# Minibinder design against a bacterial copper-containing nitrite reductase

Target sequence: MPEGAAIRVADEPQGVALTAKSKADRIVLGAAVYKTNCVACHQPGGVGIPQAFPPLAKSDFLNADKIRAIKIVTGGLQGDVTVNGQDFNGVMPAWSLNDEDIANVLTFIYNSWGNSKDEVTPDEVKTHRVAADKQ

Starting minibinder: RSRREIRRITRELYRLIRELRRVDPDYARSVRNFVRLVVRRMRRHPSMIREAYRILRIYRRILREMLAQ

Predicted complex (target, then binder):
Amino acid sequence: MPEGAAIRVADEPQGVALTAKSKADRIVLGAAVYKTNCVACHQPGGVGIPQAFPPLAKSDFLNADKIRAIKIVTGGLQGDVTVNGQDFNGVMPAWSLNDEDIANVLTFIYNSWGNSKDEVTPDEVKTHRVAADKQ
Amino acid sequence: RSRREIRRITRELYRLIRELRRVDPDYARSVRNFVRLVVRRMRRHPSMIREAYRILRIYRRILREMLAQ
Repeated sequence: MPEGAAIRVADEPQGVALTAKSKADRIVLGAAVYKTNCVACHQPGGVGIPQAFPPLAKSDFLNADKIRAIKIVTGGLQGDVTVNGQDFNGVMPAWSLNDEDIANVLTFIYNSWGNSKDEVTPDEVKTHRVAADKQ
Repeated sequence: RSRREIRRITRELYRLIRELRRVDPDYARSVRNFVRLVVRRMRRHPSMIREAYRILRIYRRILREMLAQ
């Protein structure tokens, strides 16, 4: 992951190069994670692609359960899902992102496009992440 | 076969992605990475070849439309 959401510095003791200090910080850092990892499928406005990838913008599925969102990003999703009354059948791969990046990108998503304005913390991600078997 | 058609559409996609870099380099990089992932998954799971082809055609349409603007 050499790209923008996480900046690594060699020989940094304990922890990563960037750690969010606030919800606002998570939103800024999460936007970079989204641009690197999510935008190809969910698109710049979170609108998804009809019949291929569901919207994140104003998504009833997303906004109903942030713990489920953590599980999907960490463990992937296969099969049918209904979002805002539309059916999607496809594969979302599990992403090899650390807890901080996942917290940041989900916080960005929840605070974008008219969503719920929830925050996701690295501790919540650590608690609820799903081990990706073989994806 | 279908694998040959995937190679053809993938070459066109990389050409479109190169053009898109002049307009939106971050989106172009993200799409390139995803296209690589789709092709790699299809190679590991040949039963996914029809789904891979469907996805690649969607992106070809999207990129063609973006570059036509």

All structures, and all gains, losses and ties in binding, were computed rather than measured.

## 1. Arg29Ala/Tyr59Phe

With Arg29Ala/Tyr59Phe, the binder was predicted to bind more strongly than the starting design. Arg29, on helix 2, had made no stable contact, while Ala29 grazed target Thr36. On helix 3, Phe59 lacked the hydroxyl that had hydrogen-bonded to the backbone of target Ala40, but still packed against Ala40 and Phe53, exchanging Ile49 for Cys41.

The pose shifted, and binder Ser30 gained a backbone hydrogen bond with target Thr36. The smaller side chain at 29 may have allowed a closer approach, though neither mutation was isolated. Both were carried forward.

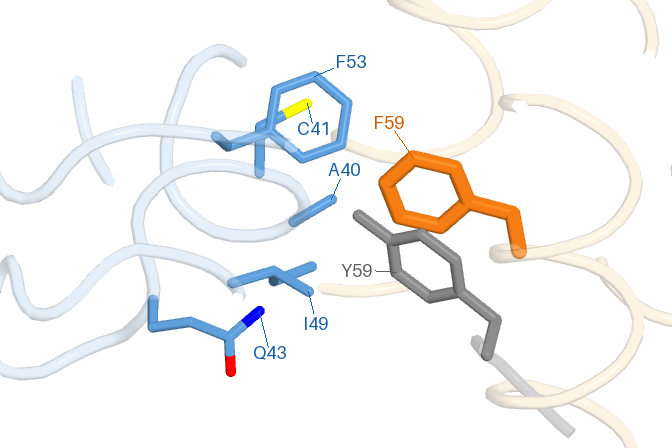
Tyr59Phe beside target Ala40, Cys41, Gln43, Ile49 and Phe53, with the old side chain gray, the new one orange and target residues blue. The close-ups each come from a single predicted structure, whose polar contacts are dashed; the description keeps to bonds found in a majority of the models.

## 2. Phe34Thr

Predicted binding for Phe34Thr was weaker than for the best design so far. Phe34, on helix 2, had lain against target Cys41, Phe53, Pro93 and Trp95, and the variant could not be placed reliably. This version of the binder may have depended on the ring to cover that nonpolar patch.

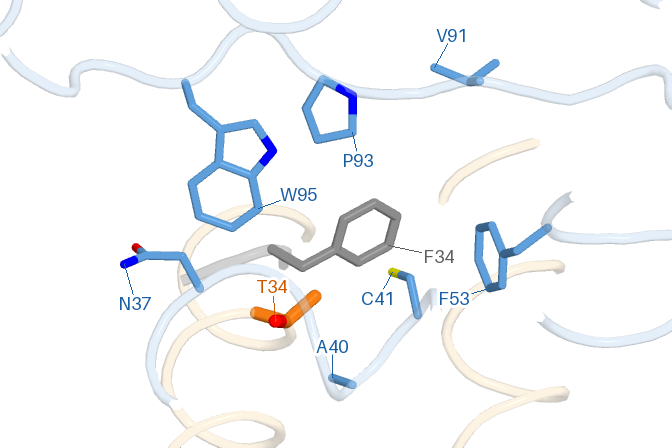
Phe34Thr with nearby target residues, including Cys41, Phe53, Pro93 and Trp95.

## 3. Leu37Phe/Arg41Gln

Applied to the best design so far, Leu37Phe/Arg41Gln disfavored modelled binding. Leu37 had packed against target Pro93 and Trp95, whereas Phe37 met Val91 and Pro93. The shorter Gln41 lost arginine's hydrogen bond to target Gln78. The pose also moved, costing binder Ser30 its hydrogen bonds to target Thr36 and Asn37. Either helix 2 mutation could have been responsible.

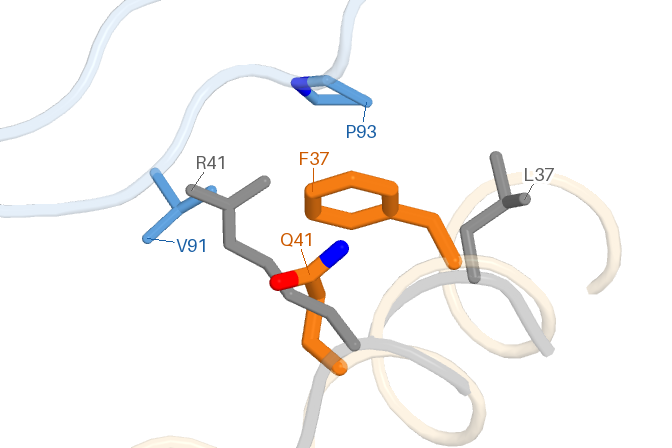
Leu37Phe/Arg41Gln near target Val91 and Pro93, with the old binder superimposed on the new pose.

## 4. Ile62Leu

Ile62Leu lowered the computed affinity. Both isomers only brushed target Ile49 from helix 3, so the local contacts offered no explanation. Further away, binder Ser30 again lost its hydrogen bonds to target Thr36 and Asn37, which may have mattered more.

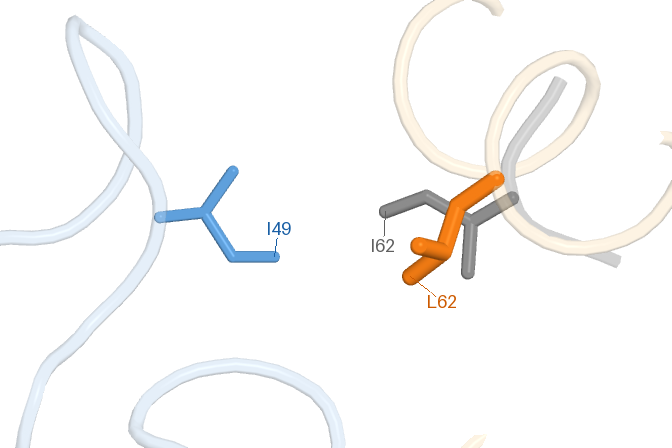
Ile62Leu next to target Ile49.

## 5. Ile62Gln

The binder bearing Ile62Gln far outperformed the best design so far in the predictions. Gln62 lightly touched target Gln43 as well as Ile49. Binder Tyr27 gained a hydrogen bond to Gln43 and binder Arg41 packed against target Pro93, while binder Asp26 lost its salt bridge to target Lys35.

A polar amide may have suited this edge of the interface better than a hydrocarbon, although such light contacts hardly explained so large a gain. Gln62 was kept.

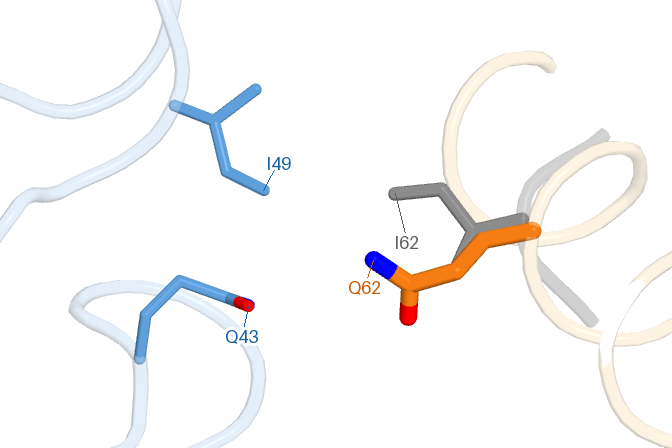
Ile62Gln next to target Gln43 and Ile49.

## 6. Tyr27Glu

With Tyr27Glu, the binder was expected to bind much more weakly than the best design so far. Tyr27, on helix 2, had covered target Val39 and Ala40 and hydrogen-bonded to Gln43. No dependable pose emerged for the variant, plausibly because a short, charged side chain could not replace the ring against these nonpolar residues.

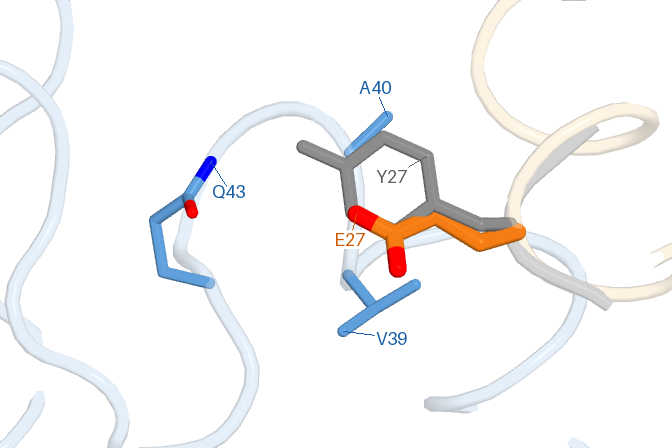
Tyr27Glu by target Val39, Ala40 and Gln43.

## 7. Leu37Glu/Arg44Gln

Modelled binding strength for Leu37Glu/Arg44Gln fell far below that of the best design so far. Glu37 retained leucine's contacts with target Pro93 and Trp95 and added a hydrogen bond to Ser96. Gln44 gave up only a faint contact with target Gln135. Stripping water from a carboxylate on a nonpolar surface may have cost more than the new bond returned, but the two effects were not separated.

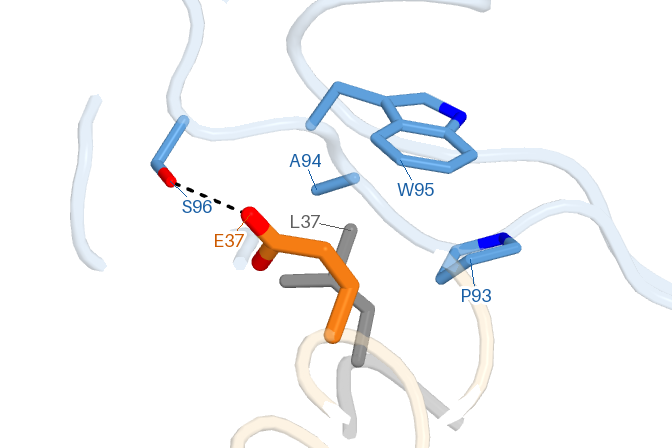
Leu37Glu against target Pro93, Ala94, Trp95 and Ser96.

## 8. Glu51Lys

Glu51Lys favored binding in the model. Glu51, on helix 3, had only skimmed target Asn89 and Val91. Lys51 hydrogen-bonded to Asn89 and packed along Gly90 and Val91, though binder Arg41 lost its packing against target Pro93. Lysine's long aliphatic stem and terminal amine seemed to suit a loop offering both nonpolar surface and a hydrogen-bond acceptor. The mutation was carried forward.

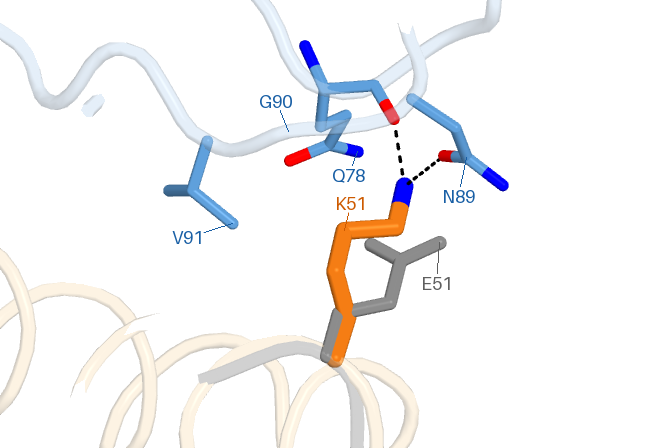
Glu51Lys near target Gln78, Asn89, Gly90 and Val91.

## 9. Tyr27Glu/Arg41Leu

Tyr27Glu/Arg41Leu sharply reduced predicted affinity. Glu27 packed against target Val39 but lost Ala40 and the hydrogen bond to Gln43. Arg41 had hydrogen-bonded to target Gln78 and the Gly75 backbone and rested on Gly76, whereas Leu41 just reached Val91. Given candidate 6, losing the tyrosine was probably enough to cause the drop.

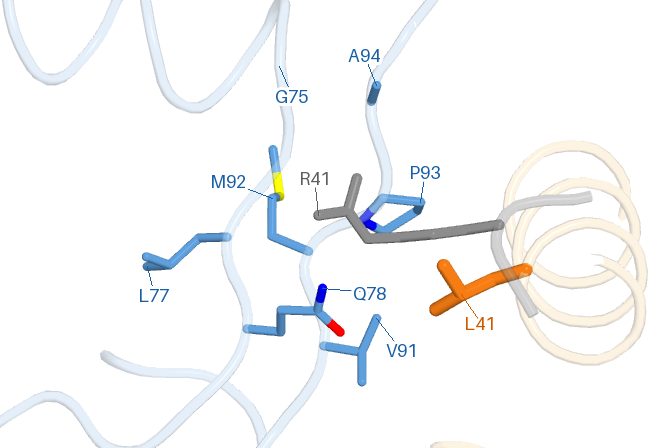
Arg41Leu among target residues including Gly75, Gln78, Val91 and Pro93.

## 10. Arg54Met/Ile58Val

The binder bearing Arg54Met/Ile58Val was computed to underperform the best design so far. Met54 could not replace arginine's hydrogen bond to the backbone of target Asn89, and the smaller Val58 only grazed Ile49, against which Ile58 had packed. Binder Arg41 also lost its bond to target Gln78. Both helix 3 mutations thinned the interface, and their shares of the loss were unresolved.

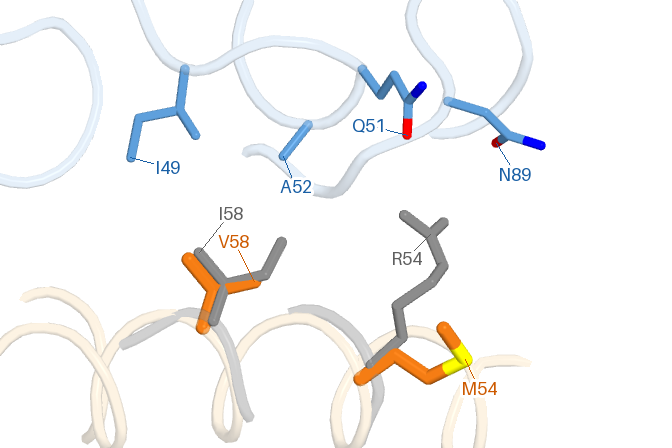
Arg54Met/Ile58Val near target Ile49, Gln51, Ala52 and Asn89.

## 11. Val31Tyr

Val31Tyr gave a binder predicted to bind more weakly than the best design so far. Either side chain packed against target Ala40, so the added bulk on helix 2 found no new partner. Binder Arg41 lost its hydrogen bond to the target Gly75 backbone, but the contacts gave no clear cause for the decline.

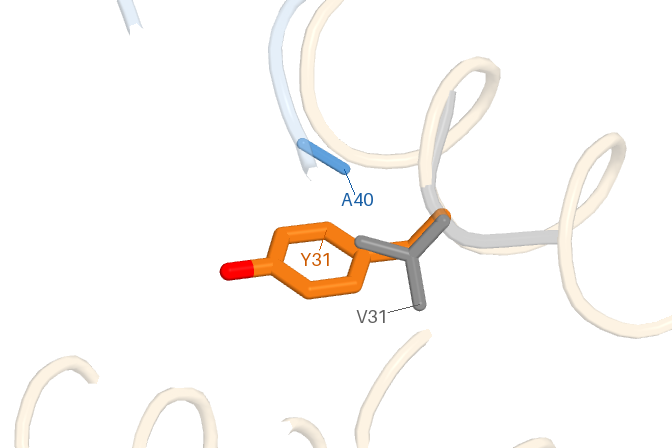
Val31Tyr beside target Ala40.

## 12. Arg41Leu

Predicted binding for Arg41Leu was about level with the best design so far. Leu41 made only slight contact with target Gln78 and Val91, abandoning arginine's hydrogen bonds to Gly75 and Gln78. Those bonds apparently contributed little overall, perhaps because water competed for them. This pointed to Tyr27Glu as the main liability in candidate 9. Arg41 was retained.

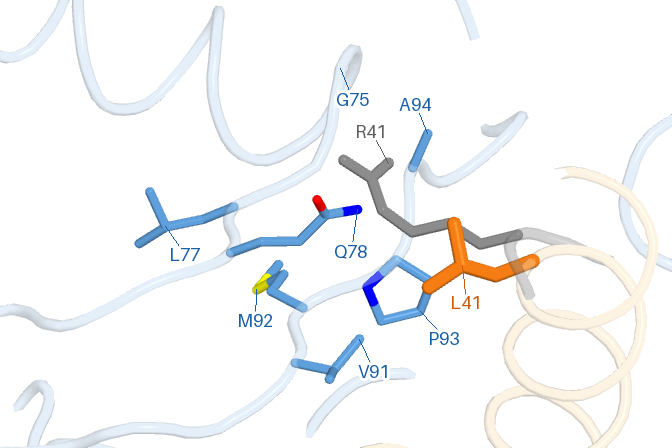
Arg41Leu alongside target residues including Gly75, Gln78, Val91 and Pro93.

## 13. Tyr27Glu

Applied to the best design so far, which now carried Lys51, Tyr27Glu strongly disfavored modelled binding. Glu27 merely brushed target Lys35, Val39 and Ala40, with no bond to Gln43. Distant contacts of binder Val38, Arg41 and Lys51 also disappeared, suggesting that the tyrosine helped seat the whole binder.

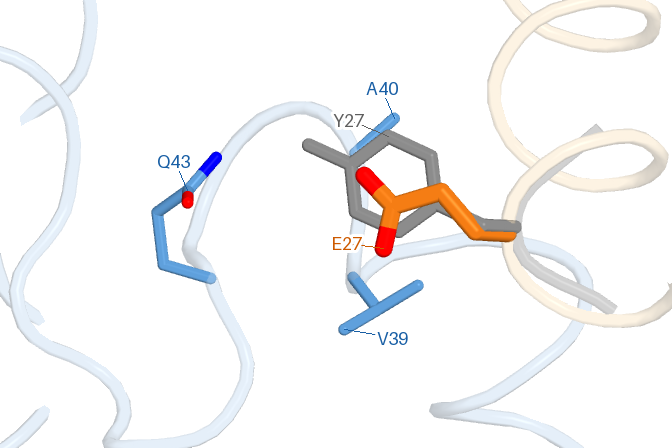
Tyr27Glu near target Val39, Ala40 and Gln43.

## 14. Phe59Ala

Phe59Ala greatly lowered the computed affinity. Phe59 had packed against target Ala40, Cys41 and Phe53, and Ala59 held no lasting contact. New contacts from binder Tyr27, Ile55 and Gln62 did not compensate, probably because removing the ring left a gap in the nonpolar center of the interface.

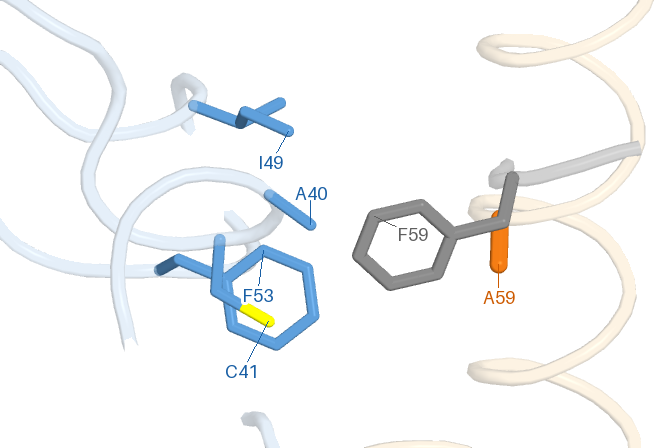
Phe59Ala facing target Ala40, Cys41, Ile49 and Phe53.

## 15. Leu37Met/Gln62Glu

The binder bearing Leu37Met/Gln62Glu fell far short of the best design so far in the predictions. Leu37 had packed against target Pro93 and Trp95, and Gln62 had lightly touched Ala40, Gln43 and Ile49. The variant had no trustworthy pose to compare. Methionine's flexibility or glutamate's charge could each have been to blame.

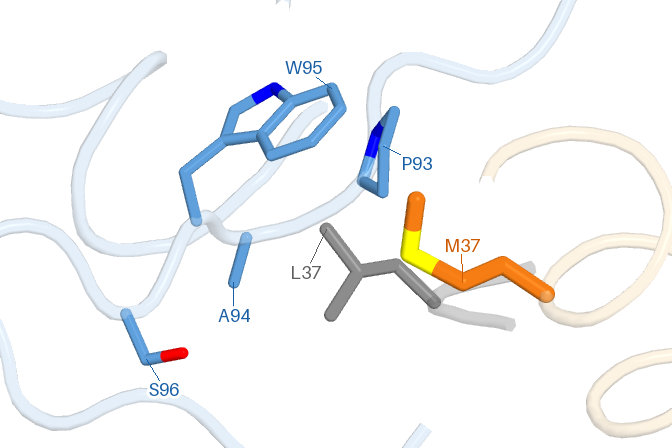
Leu37Met by target Pro93, Ala94, Trp95 and Ser96.

## 16. Phe34Thr/Met48Leu

With Phe34Thr/Met48Leu, the binder was predicted to bind more strongly than the best design so far. Thr34 replaced phenylalanine's broad packing with light touches on target Asn37, Ala40, Cys41 and Trp95. On helix 3, Leu48 kept methionine's contact with target Val91 and added Gln78. Binder Ile58 took over from Phe59 against target Phe53, and binder Arg54 moved its hydrogen bond from the target's Asn89 backbone to that of Gln51.

Phe34Thr alone had lowered predicted binding in candidate 2, but that binder also lacked Gln62 and Lys51, so Leu48 could not be given sole credit. Both mutations were kept.

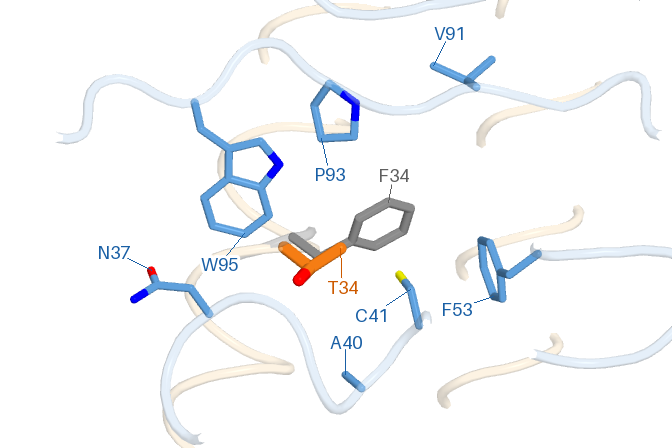
Phe34Thr amid target residues including Asn37, Ala40, Cys41 and Trp95.

## Final design and target preferences

Candidate 16 was the best overall, with a confidently modelled interface and far stronger predicted binding than the start. It carried Arg29Ala/Phe34Thr/Met48Leu/Glu51Lys/Tyr59Phe/Ile62Gln.

Final sequence: RSRREIRRITRELYRLIRELRRVDPDYAASVRNTVRLVVRRMRRHPSLIRKAYRILRIFRRQLREMLAQ

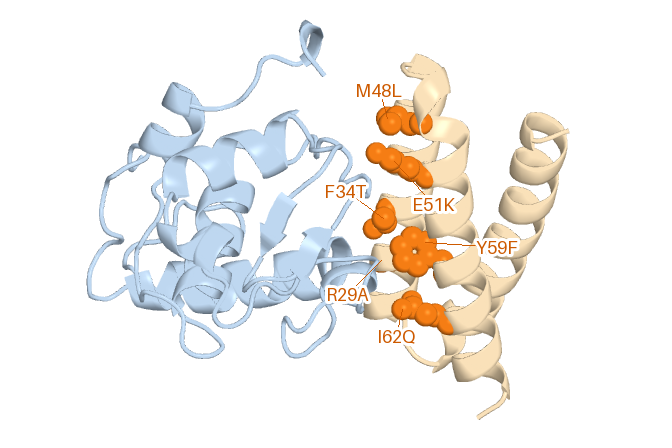
The final complex, with the target pale blue, the binder pale orange and side chains that differ from the start as orange spheres.

The predictions favored aromatic rings at two binder positions: Tyr27 over target Val39 and Ala40, with a hydrogen bond to Gln43, and Phe59 against target Ala40 and Cys41. Around them, the best model placed binder Ser30 against the backbone of the target's Thr36–Ala40 stretch, and used aliphatic side chains at 31 for target Ala40, at 37 for Pro93 and Trp95, at 48 for Val91, and at 55 and 58 for Phe53. At the edges, the predictions favored binder Lys51 along the target's Asn89–Val91 loop and a neutral, polar Gln62.

Binder position 41 tolerated leucine, and threonine at 34 depended on context. The predictions argued against glutamate at 27, alanine at 59, tyrosine at 31 and leucine at 62. Replacing Leu37, Arg54 or Ile58, or putting glutamate at 62, was also disfavored, though only ever alongside a second mutation.